# Antibody replacements against a bacterial Knr4/Smi1-like protein

The target was a bacterial Knr4/Smi1-like domain-containing protein, possibly a single domain of it. The modelled site consisted mostly of loops, flanked by helix and strand residues, and mixed hydrophobic, polar and charged side chains.

Target sequence: MSRERIDRELLLLREGNQAAEFFSEARPTVLYRAVPTDGARRGLPVVTDVIVPVPDGYPASLIDLAGLPVGSPFLVLVKGGGNNQGIVTVDGRQWQLASYHPHNGGGGPPWDQLHHGFHTYFDHILAWLHRLN

The binder was an antibody Fv, initially without a reliable pose on the target. Residues are numbered sequentially along each chain, and binder residues are marked heavy or light.

Starting Fv: VH: DVQLQESGPSLVKPSQTLSLTCSVTGDSFRANYWSWIRKFPGNRLEYMGYVLNKGKTEYNPSLKSRISITRDTSKNQYYLDLNSVTTEDTATYYCANIELEYWGQGTLVTVSA VL: DIVLTQSPATLSVTPGNSVSLSCRASQSVNQQLHWYQQKSHESPRLLIKYATILESGIPSRFSGSGSGTDFTLSINSVETEDFGMYFCQQSMSWPFTFGGGTKLEIK

Backbone model:
């Protein structure tokens, strides 16, 4: 896991006005704060926090999955039982990991360890939440 | 480590536009999206609206035809415009981040003839 | 809009005693309920986020509980600096709304 890569990618997110934090506890994790969802007109939360685990071999290993707060109304919209990837504790809260695999057979681009990162994964998270609406 | 400061007039006449500025200083890595809240006499709080990156906004339906929230990222400033004010718009106005972790000091705006 | 009903409207307490403040939502907000303190001539201060999580820098005598529609803010051994207004706020559904507040005052 390259902490220097993560820190640089979080800085890029902040320069684009997106809050994100890294947690290095038992499972290294990136938390995107207040991710816009486009859900306001459908009675869904207008923002949600989202976590994404950091893979052990990052950046050689691909970024995968997405986690939503336990009880999130978005979790019931995840089809096919895709919200069964485990529960993790981050920032004193519980999160349900959901199946989302944009770089691993899920319709997104192949992983490019030179150009992809948590700053580019954010765009996949936005698209994911939009599709769940 | 994040500080917000409201500025603007304290007195506005009915039918005019109330315009306020929020200036943001300090490290904002946890607070990227901004909102306006107001507190009426009698302790009623109202979440007025917010602005995201790329300028996308959401406004409280009670205000939608009268409210505009905009940003100038080069100045780290965010703006509230509230059109066609009445005495019922007399309140203390706060800027804050969208999740309300950081608040400005508040500014009292009185609408009277 | 989700209506948050706080009770009691005013709570008189002798310092050193413990109190509980209630917030009831008109529909489920899961754990997306937050508690704020506002003292005279000050801005609101976040105390508890997501129903139970104590904000950094807030004394441990404050705690939150509940989920769904019924929420409680508890203050163990109230101190003189705790007097003021307390508001709950939901972030589950737009527009975000606040409760009407509970005034905590010295008995």
């Amino acid at each position: 896991m390259s902490r220097e890569r993560i820190d640089r990618e979080l800085l890029l997110l902040r320069e684009g006005n997106q809050a994100a934090e890294f947690f290095s506890e038992a499972r290294p994790t990136v938390l995107y704060r207040a991710v816009p969802t486009d859900g306001a007109r459908r009675g869904l939360p207008v923002v949600t926090d989202v976590i994404v685990p950091v893979p052990d071999g990052y950046p050689a290993s691909l970024i995968d999955l997405a986690g939503l707060p336990v009880g999130s109304p978005f979790l019931v919209l995840v089809k096919g039982g895709g919200n069964n990837q485990g529960i993790v504790t981050v920032d004193g809260r519980q999160w349900q990991l959901a199946s989302y695999h944009p770089h691993n057979g899920g319709g997104g681009p192949p992983w490019d360890q030179l150009h992809h990162g948590f700053h580019t994964y954010f765009d996949h998270i936005l698209a994911w939440l939009h599709r769940l609406n | 480590d994040v500080q917000l400061q409201e500025s603007g007039p304290s007195l506005v006449k009915p039918s005019q536009t109330l315009s306020l500025t929020c200036s943001v200083t300090g490290d904002s890595f946890r607070a990227n999206y901004w909102s306006w809240i107001r507190k009426f006499p009698g302790n009623r709080l109202e979440y007025m609206g917010y602005v995201l990156n790329k300028g996308k906004t959401e406004y409280n339906p009670s205000l939608k035809s009268r409210i505009s929230i905009t940003r100038d990222t080069s100045k780290n400033q965010y703006y509230l415009d509230l059109n066609s004010v009445t005495t019922e718009d007399t309140a203390t106005y706060y800027c804050a981040n969208i999740e309300l972790e950081y608040w400005g000091q508040g500014t009292l705006v009185t609408v009277s003839a | 809009d989700i209506v948050l009903t706080q009770s009691p409207a005013t709570l008189s307490v002798t310092p050193g005693n413990s109190v509980s403040l209630s917030c009831r939502a008109s529909q489920s907000v899961n754990q997306q309920l937050h508690w704020y303190q506002q003292k005279s001539h000050e801005s609101p201060r976040l105390l508890i986020k997501y129903a139970t999580i104590l904000e950094s820098g807030i004394p441990s005598r404050f705690s939150g509980s509940g989920s769904g529609t019924d929420f409680t803010l508890s203050i163990n051994s109230v101190e003189t600096e705790d007097f003021g207004m307390y508001f709950c706020q939901q972030s589950m559904s737009w527009p975000f709304t606040f409760g009407g507040g509970t005034k905590l005052e010295i008995k």

All structures and changes in binding described here were computed, and none was measured.

1. Heavy N32K/Y33W was predicted to bind worse than the starting Fv, which remained the baseline. Neither could be placed reliably on the target, so no contacts explained the result.

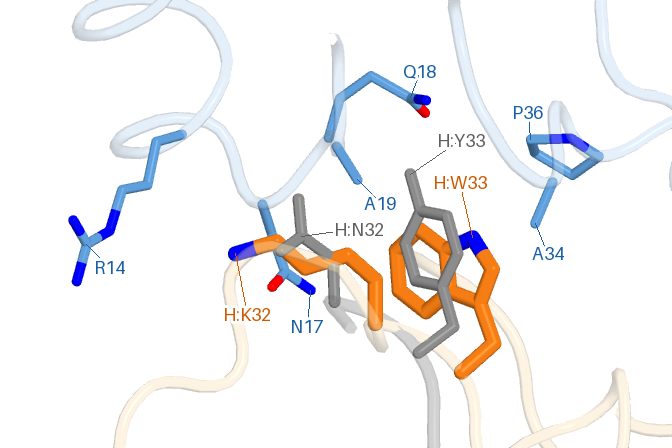
Heavy N32K/Y33W near target Asn17, Gln18 and Pro36, with old side chains gray, new ones orange and target residues blue. In every panel, a dashed line is a polar contact in that particular model; the text follows the consensus of the predictions, so the two can differ.

2. Heavy R30K/light Q31D was far more likely to bind, by the model, and became the baseline. A defined pose emerged, with heavy Lys30 in CDR-H1 against target Glu21 and light Asp31 in CDR-L1 against target Gly71. Lysine plausibly suited its acidic neighbour, but arginine was also positive, and this mutant did not separate the two replacements.

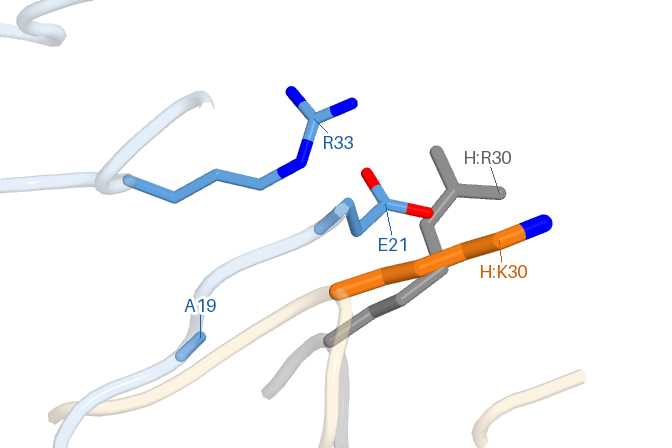
Heavy R30K with target Ala19, Glu21 and Arg33.

3. Light D31S was predicted to be strongly deleterious. Serine kept no steady hold on the target, and light Met92 lost target Pro45. Heavy Phe29 also lost its backbone hydrogen bond with target Ala20, although heavy Lys30 gained a salt bridge to target Glu21. Aspartate's contact with target Gly71 may have helped seat both chains.

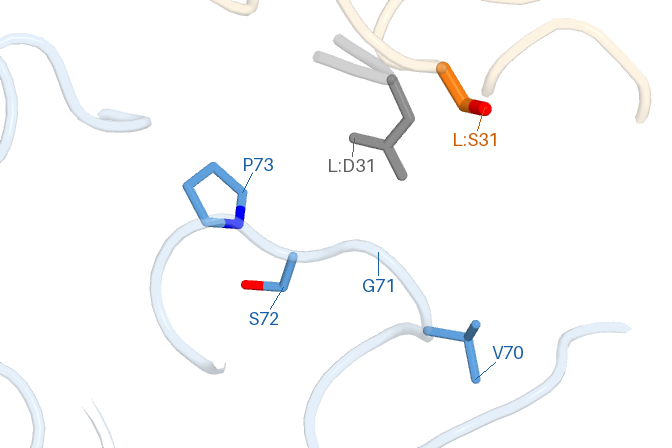
Light D31S beside target Val70 through Pro73.

4. For heavy F29Y/light M92F, the prediction was much weaker binding. Heavy Phe29 had touched target Leu10, Leu11, Arg14 and Ala20, whereas tyrosine kept only Arg14. Light Phe92 merely grazed target Pro45 and Pro73, where methionine had packed, and CDR-H3 lost target Val47. Either bulkier side chain could have disturbed the fit.

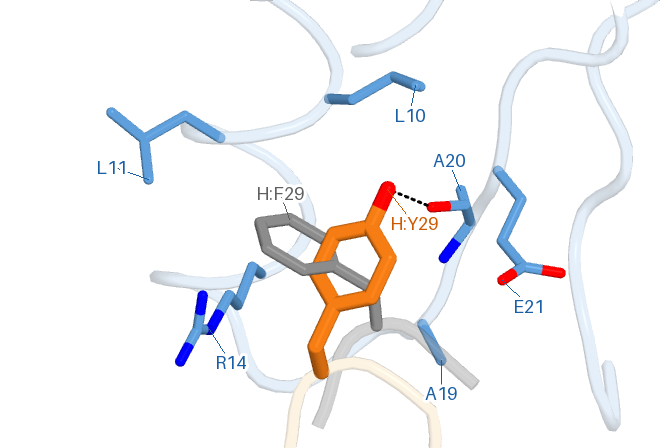
Heavy F29Y with target Leu10, Leu11, Arg14 and Ala20.

5. Heavy N32D was predicted to be severely damaging. Asparagine had hydrogen-bonded to the target's Asn17 backbone and rested against Ala19, while the mutant had no dependable pose. Because the shape hardly changed, the added charge or lost hydrogen-bond donor was the likely cause.

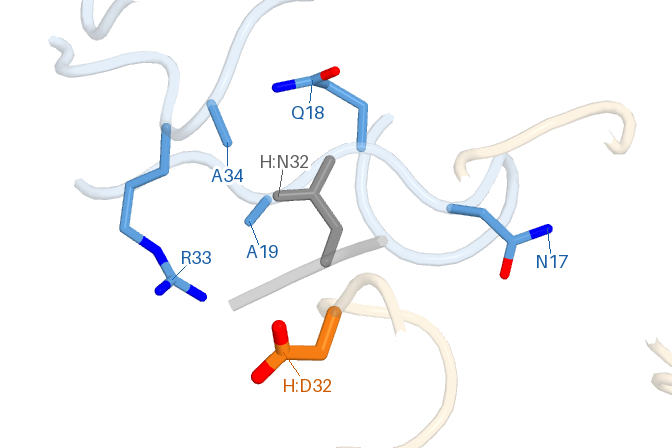
Heavy N32D near target Asn17, Gln18 and Ala19.

6. Heavy F29N was predicted to bind more tightly and was carried forward. Asparagine gave up the contacts with target Leu10, Leu11 and Ala20 but stayed against Arg14 and hydrogen-bonded to it. Heavy Lys30 gained a salt bridge to target Glu21, and heavy Asn32 reached target Gln18. A small, neutral amide may have let CDR-H1 settle better than an aromatic ring did.

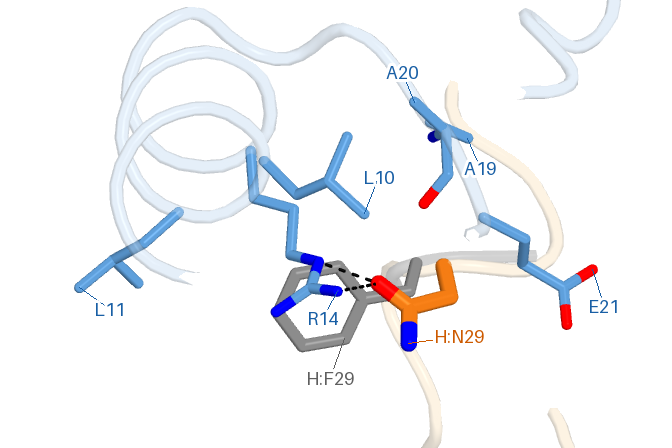
Heavy F29N with target Leu10, Leu11, Arg14 and Glu21.

7. The prediction for heavy L52I was neutral, and the baseline kept leucine. Both side chains lay against target Pro36, suggesting that this CDR-H2 contact accepted either hydrophobic shape. Heavy Asn53 lost its hydrogen bond to the target's Gly16 backbone at no evident cost.

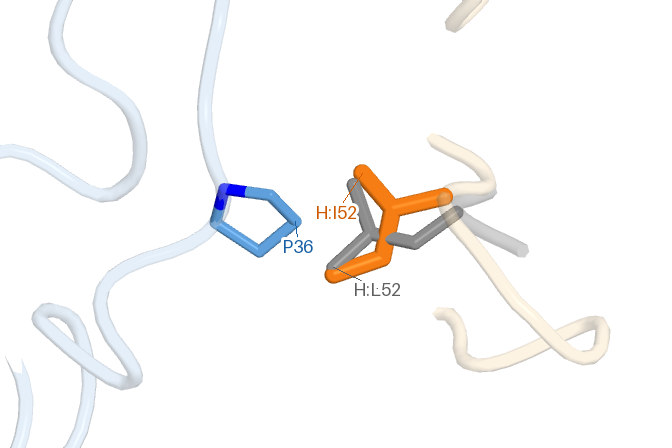
Heavy L52I beside target Pro36.

8. Light D31N was less likely to bind, by the model. Asparagine hydrogen-bonded to the backbone of target Gly71, where aspartate had packed, but the heavy chain exchanged several contacts, and heavy Asp27 approached the similarly charged target Glu21. Together with the serine mutant, this suggested a preference for negative charge at light position 31, though no charged partner was apparent.

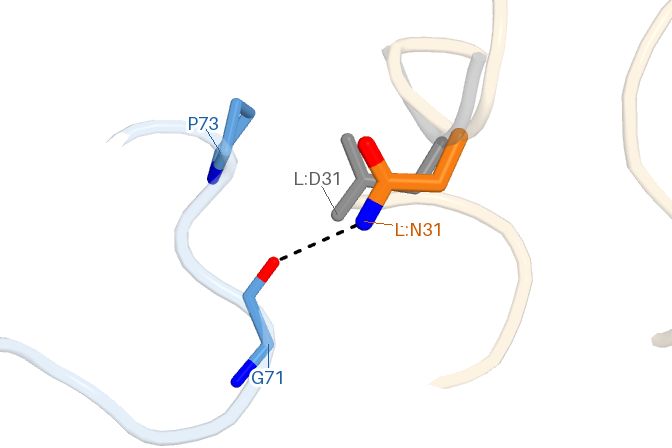
Light D31N near target Gly71 and Pro73, with the old binder laid onto the new pose.

9. Heavy N29D/light Y50K was predicted to bind far worse. In the baseline, heavy Asn29 hydrogen-bonded to target Arg14 and light Tyr50 lay against target Arg93, but the mutant could not be placed with confidence. Repulsion between lysine and Arg93 was plausible, although either replacement could have been responsible.

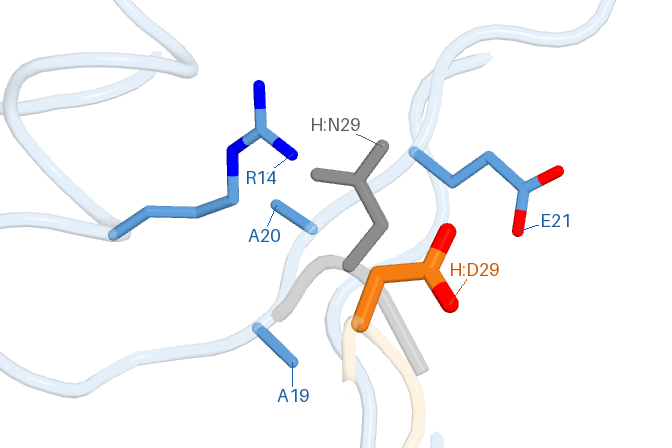
Heavy N29D with target Arg14, Ala20 and Glu21.

10. Heavy N53D was predicted to be tolerated, with no gain, and was not kept. Asparagine's hydrogen bonds to target Gly16 and Asn17 gave way to glancing contact. A new hydrogen bond from heavy Arg71 to target Asn17 may have compensated.

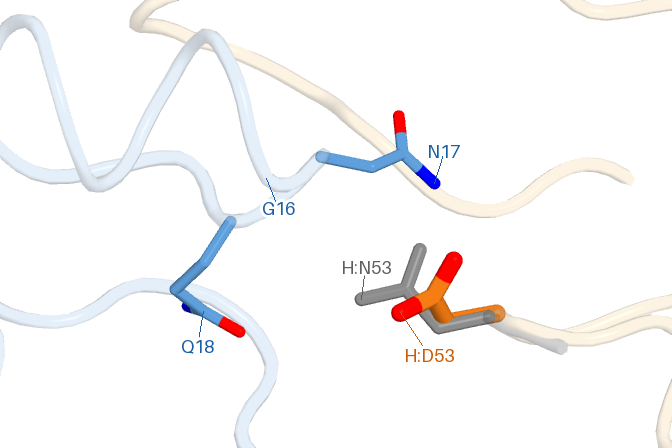
Heavy N53D beside target Gly16, Asn17 and Gln18.

11. With heavy I98F/light Y50W, the Fv was predicted to bind much more weakly. Heavy Ile98 in CDR-H3 had covered target Val46 and Val47, whereas phenylalanine met Ala34 and Val47. Light Trp50 still touched target Arg93, but heavy Glu58 lost target Ala40 and its salt bridge to Arg41. One or both larger side chains may have shifted the interface.

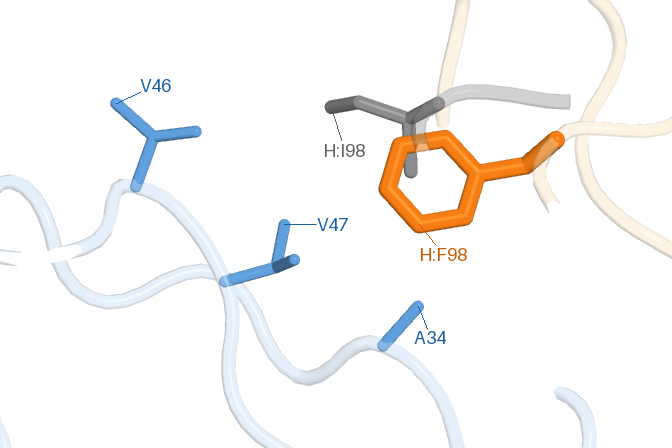
Heavy I98F with target Ala34, Val46 and Val47.

12. Heavy I98W/light M92V was far less likely to bind, by the model. No reliable pose remained, whereas heavy Ile98 had engaged target Val46 and Val47, and light Met92 target Pro45 and Pro73. Tryptophan may have been too bulky for this hydrophobic surface, or valine too short.

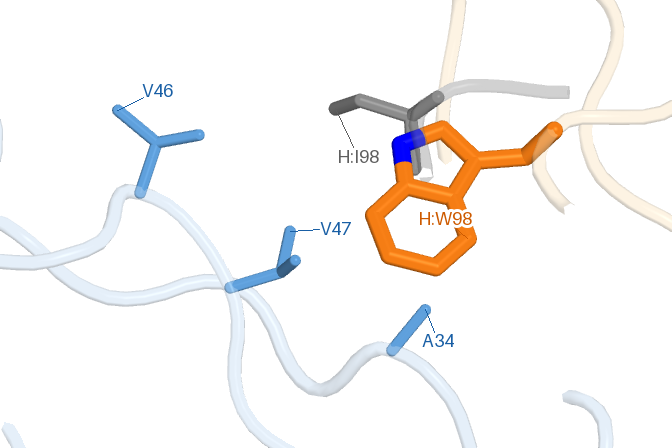
Heavy I98W near target Ala34, Val46 and Val47.

13. Heavy K30E was predicted to be highly deleterious. The salt bridge to target Glu21 disappeared, and glutamate only brushed target Ala19. Although lysine had sat near the positive target Arg33, pairing with Glu21 apparently mattered more than relieving that repulsion.

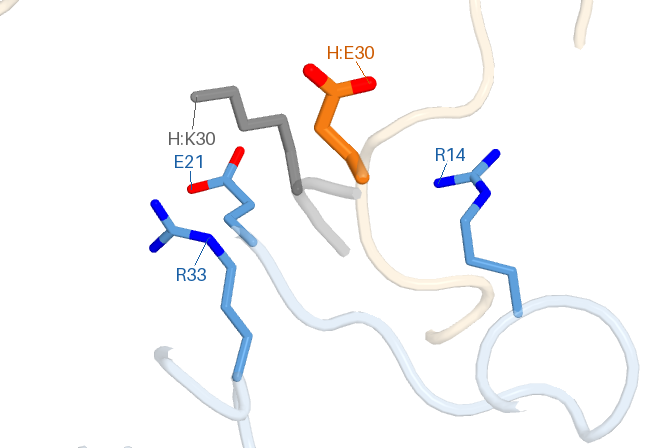
Heavy K30E with target Arg14, Glu21 and Arg33.

14. For heavy N53Y/light Y50T, predicted binding was much worse. Heavy Tyr53 traded hydrogen bonds with target Gly16 and Asn17 for contact with Pro36, while light Thr50 lost target Arg93. Salt bridges from heavy Lys56 to target Asp38 and heavy Glu58 to target Arg41 also broke. Neither replacement could be singled out.

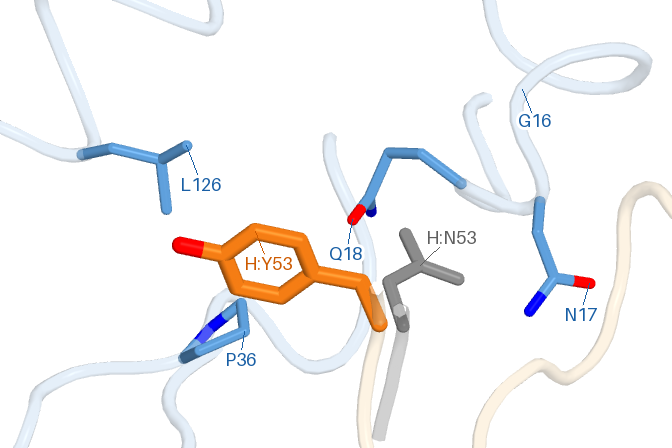
Heavy N53Y near target Gly16, Asn17 and Pro36.

15. Light Y50P was predicted to be very damaging. Proline made no lasting target contact, and light Ile53 also lost target Arg93. Tyrosine's ring probably offered the arginine a broad packing surface, though proline may also have distorted CDR-L2.

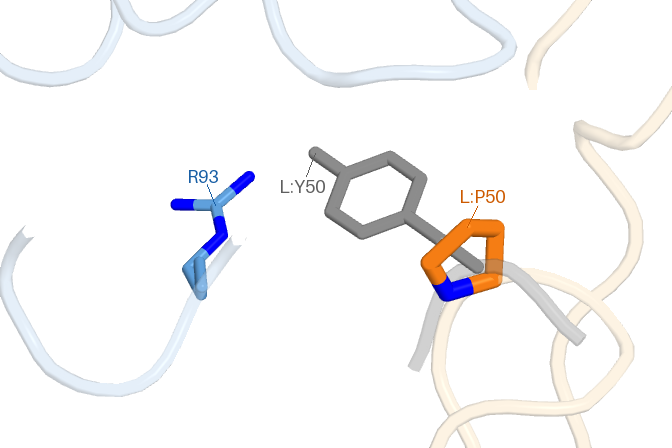
Light Y50P beside target Arg93.

16. Heavy E99Q was predicted to be beneficial and joined the baseline. Glutamate in CDR-H3 had touched target Val47 while lying near the negative Asp49. Glutamine kept Val47, added target Ala34 and hydrogen-bonded to Asp49, apparently turning a repulsion into an attraction with little change in size.

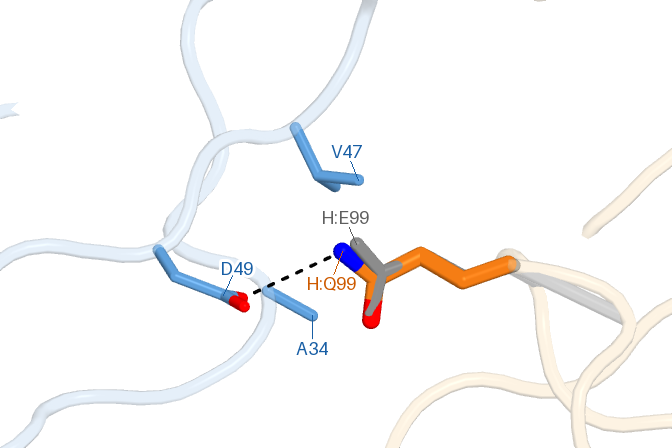
Heavy E99Q with target Ala34, Val47 and Asp49.

17. Heavy N32L/light F96Y was predicted to be neutral and was not adopted. Heavy Leu32 lost the hydrogen bond to the target's Asn17 backbone but packed along Asn17, Gln18 and Ala19. Light Tyr96 retained target Val46 and added a hydrogen bond to its backbone. These changes may have offset each other, or each may have mattered little.

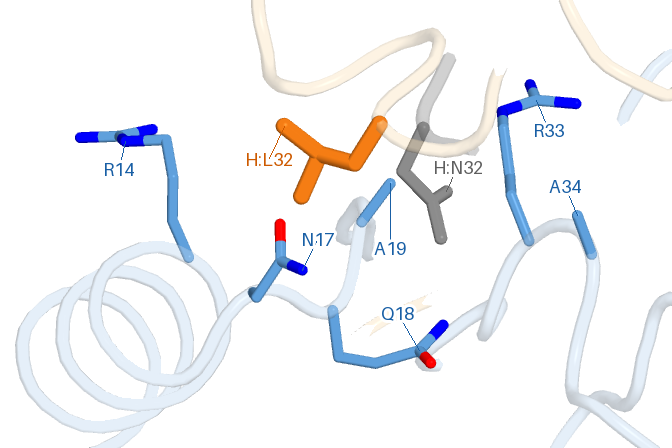
Heavy N32L near target Asn17, Gln18 and Ala19.

The best design was mutant 16, carrying heavy F29N/R30K/E99Q and light Q31D. It had a confidently modelled interface and was predicted to bind far better than the starting Fv.

Final Fv: VH: DVQLQESGPSLVKPSQTLSLTCSVTGDSNKANYWSWIRKFPGNRLEYMGYVLNKGKTEYNPSLKSRISITRDTSKNQYYLDLNSVTTEDTATYYCANIQLEYWGQGTLVTVSA VL: DIVLTQSPATLSVTPGNSVSLSCRASQSVNDQLHWYQQKSHESPRLLIKYATILESGIPSRFSGSGSGTDFTLSINSVETEDFGMYFCQQSMSWPFTFGGGTKLEIK

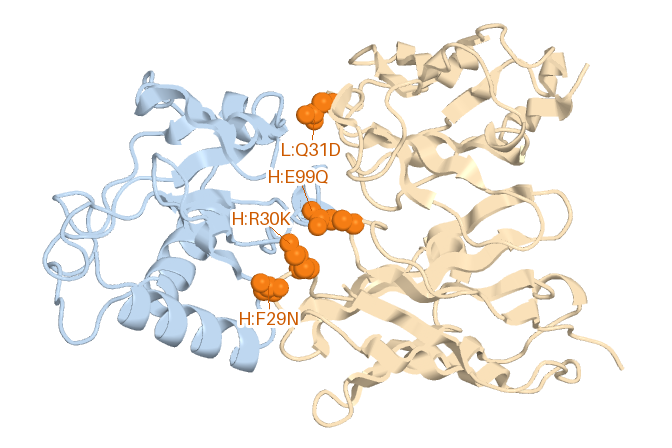
The final complex, with the target pale blue, the binder pale orange and side chains that differ from the start as orange spheres.

Overall, the predictions favored moderately sized hydrophobic side chains at heavy Ile98, against target Val46 and Val47, and light Met92, against target Pro45 and Pro73. They also favored keeping light Tyr50 against target Arg93. Among polar positions, they preferred neutral amides at heavy 29 and 99, facing target Arg14 and Asp49, lysine at heavy 30 for target Glu21, and aspartate at light 31 beside target Gly71. Heavy 52 and 53 accepted replacements of similar size.

The predictions argued against acidic side chains at heavy 30, 32 and 99, serine or asparagine at light 31, and proline at light 50. Aromatic rings at heavy 98 and the other replacements tried at light 50 and 92 also looked worth avoiding, though that evidence came only from double mutants.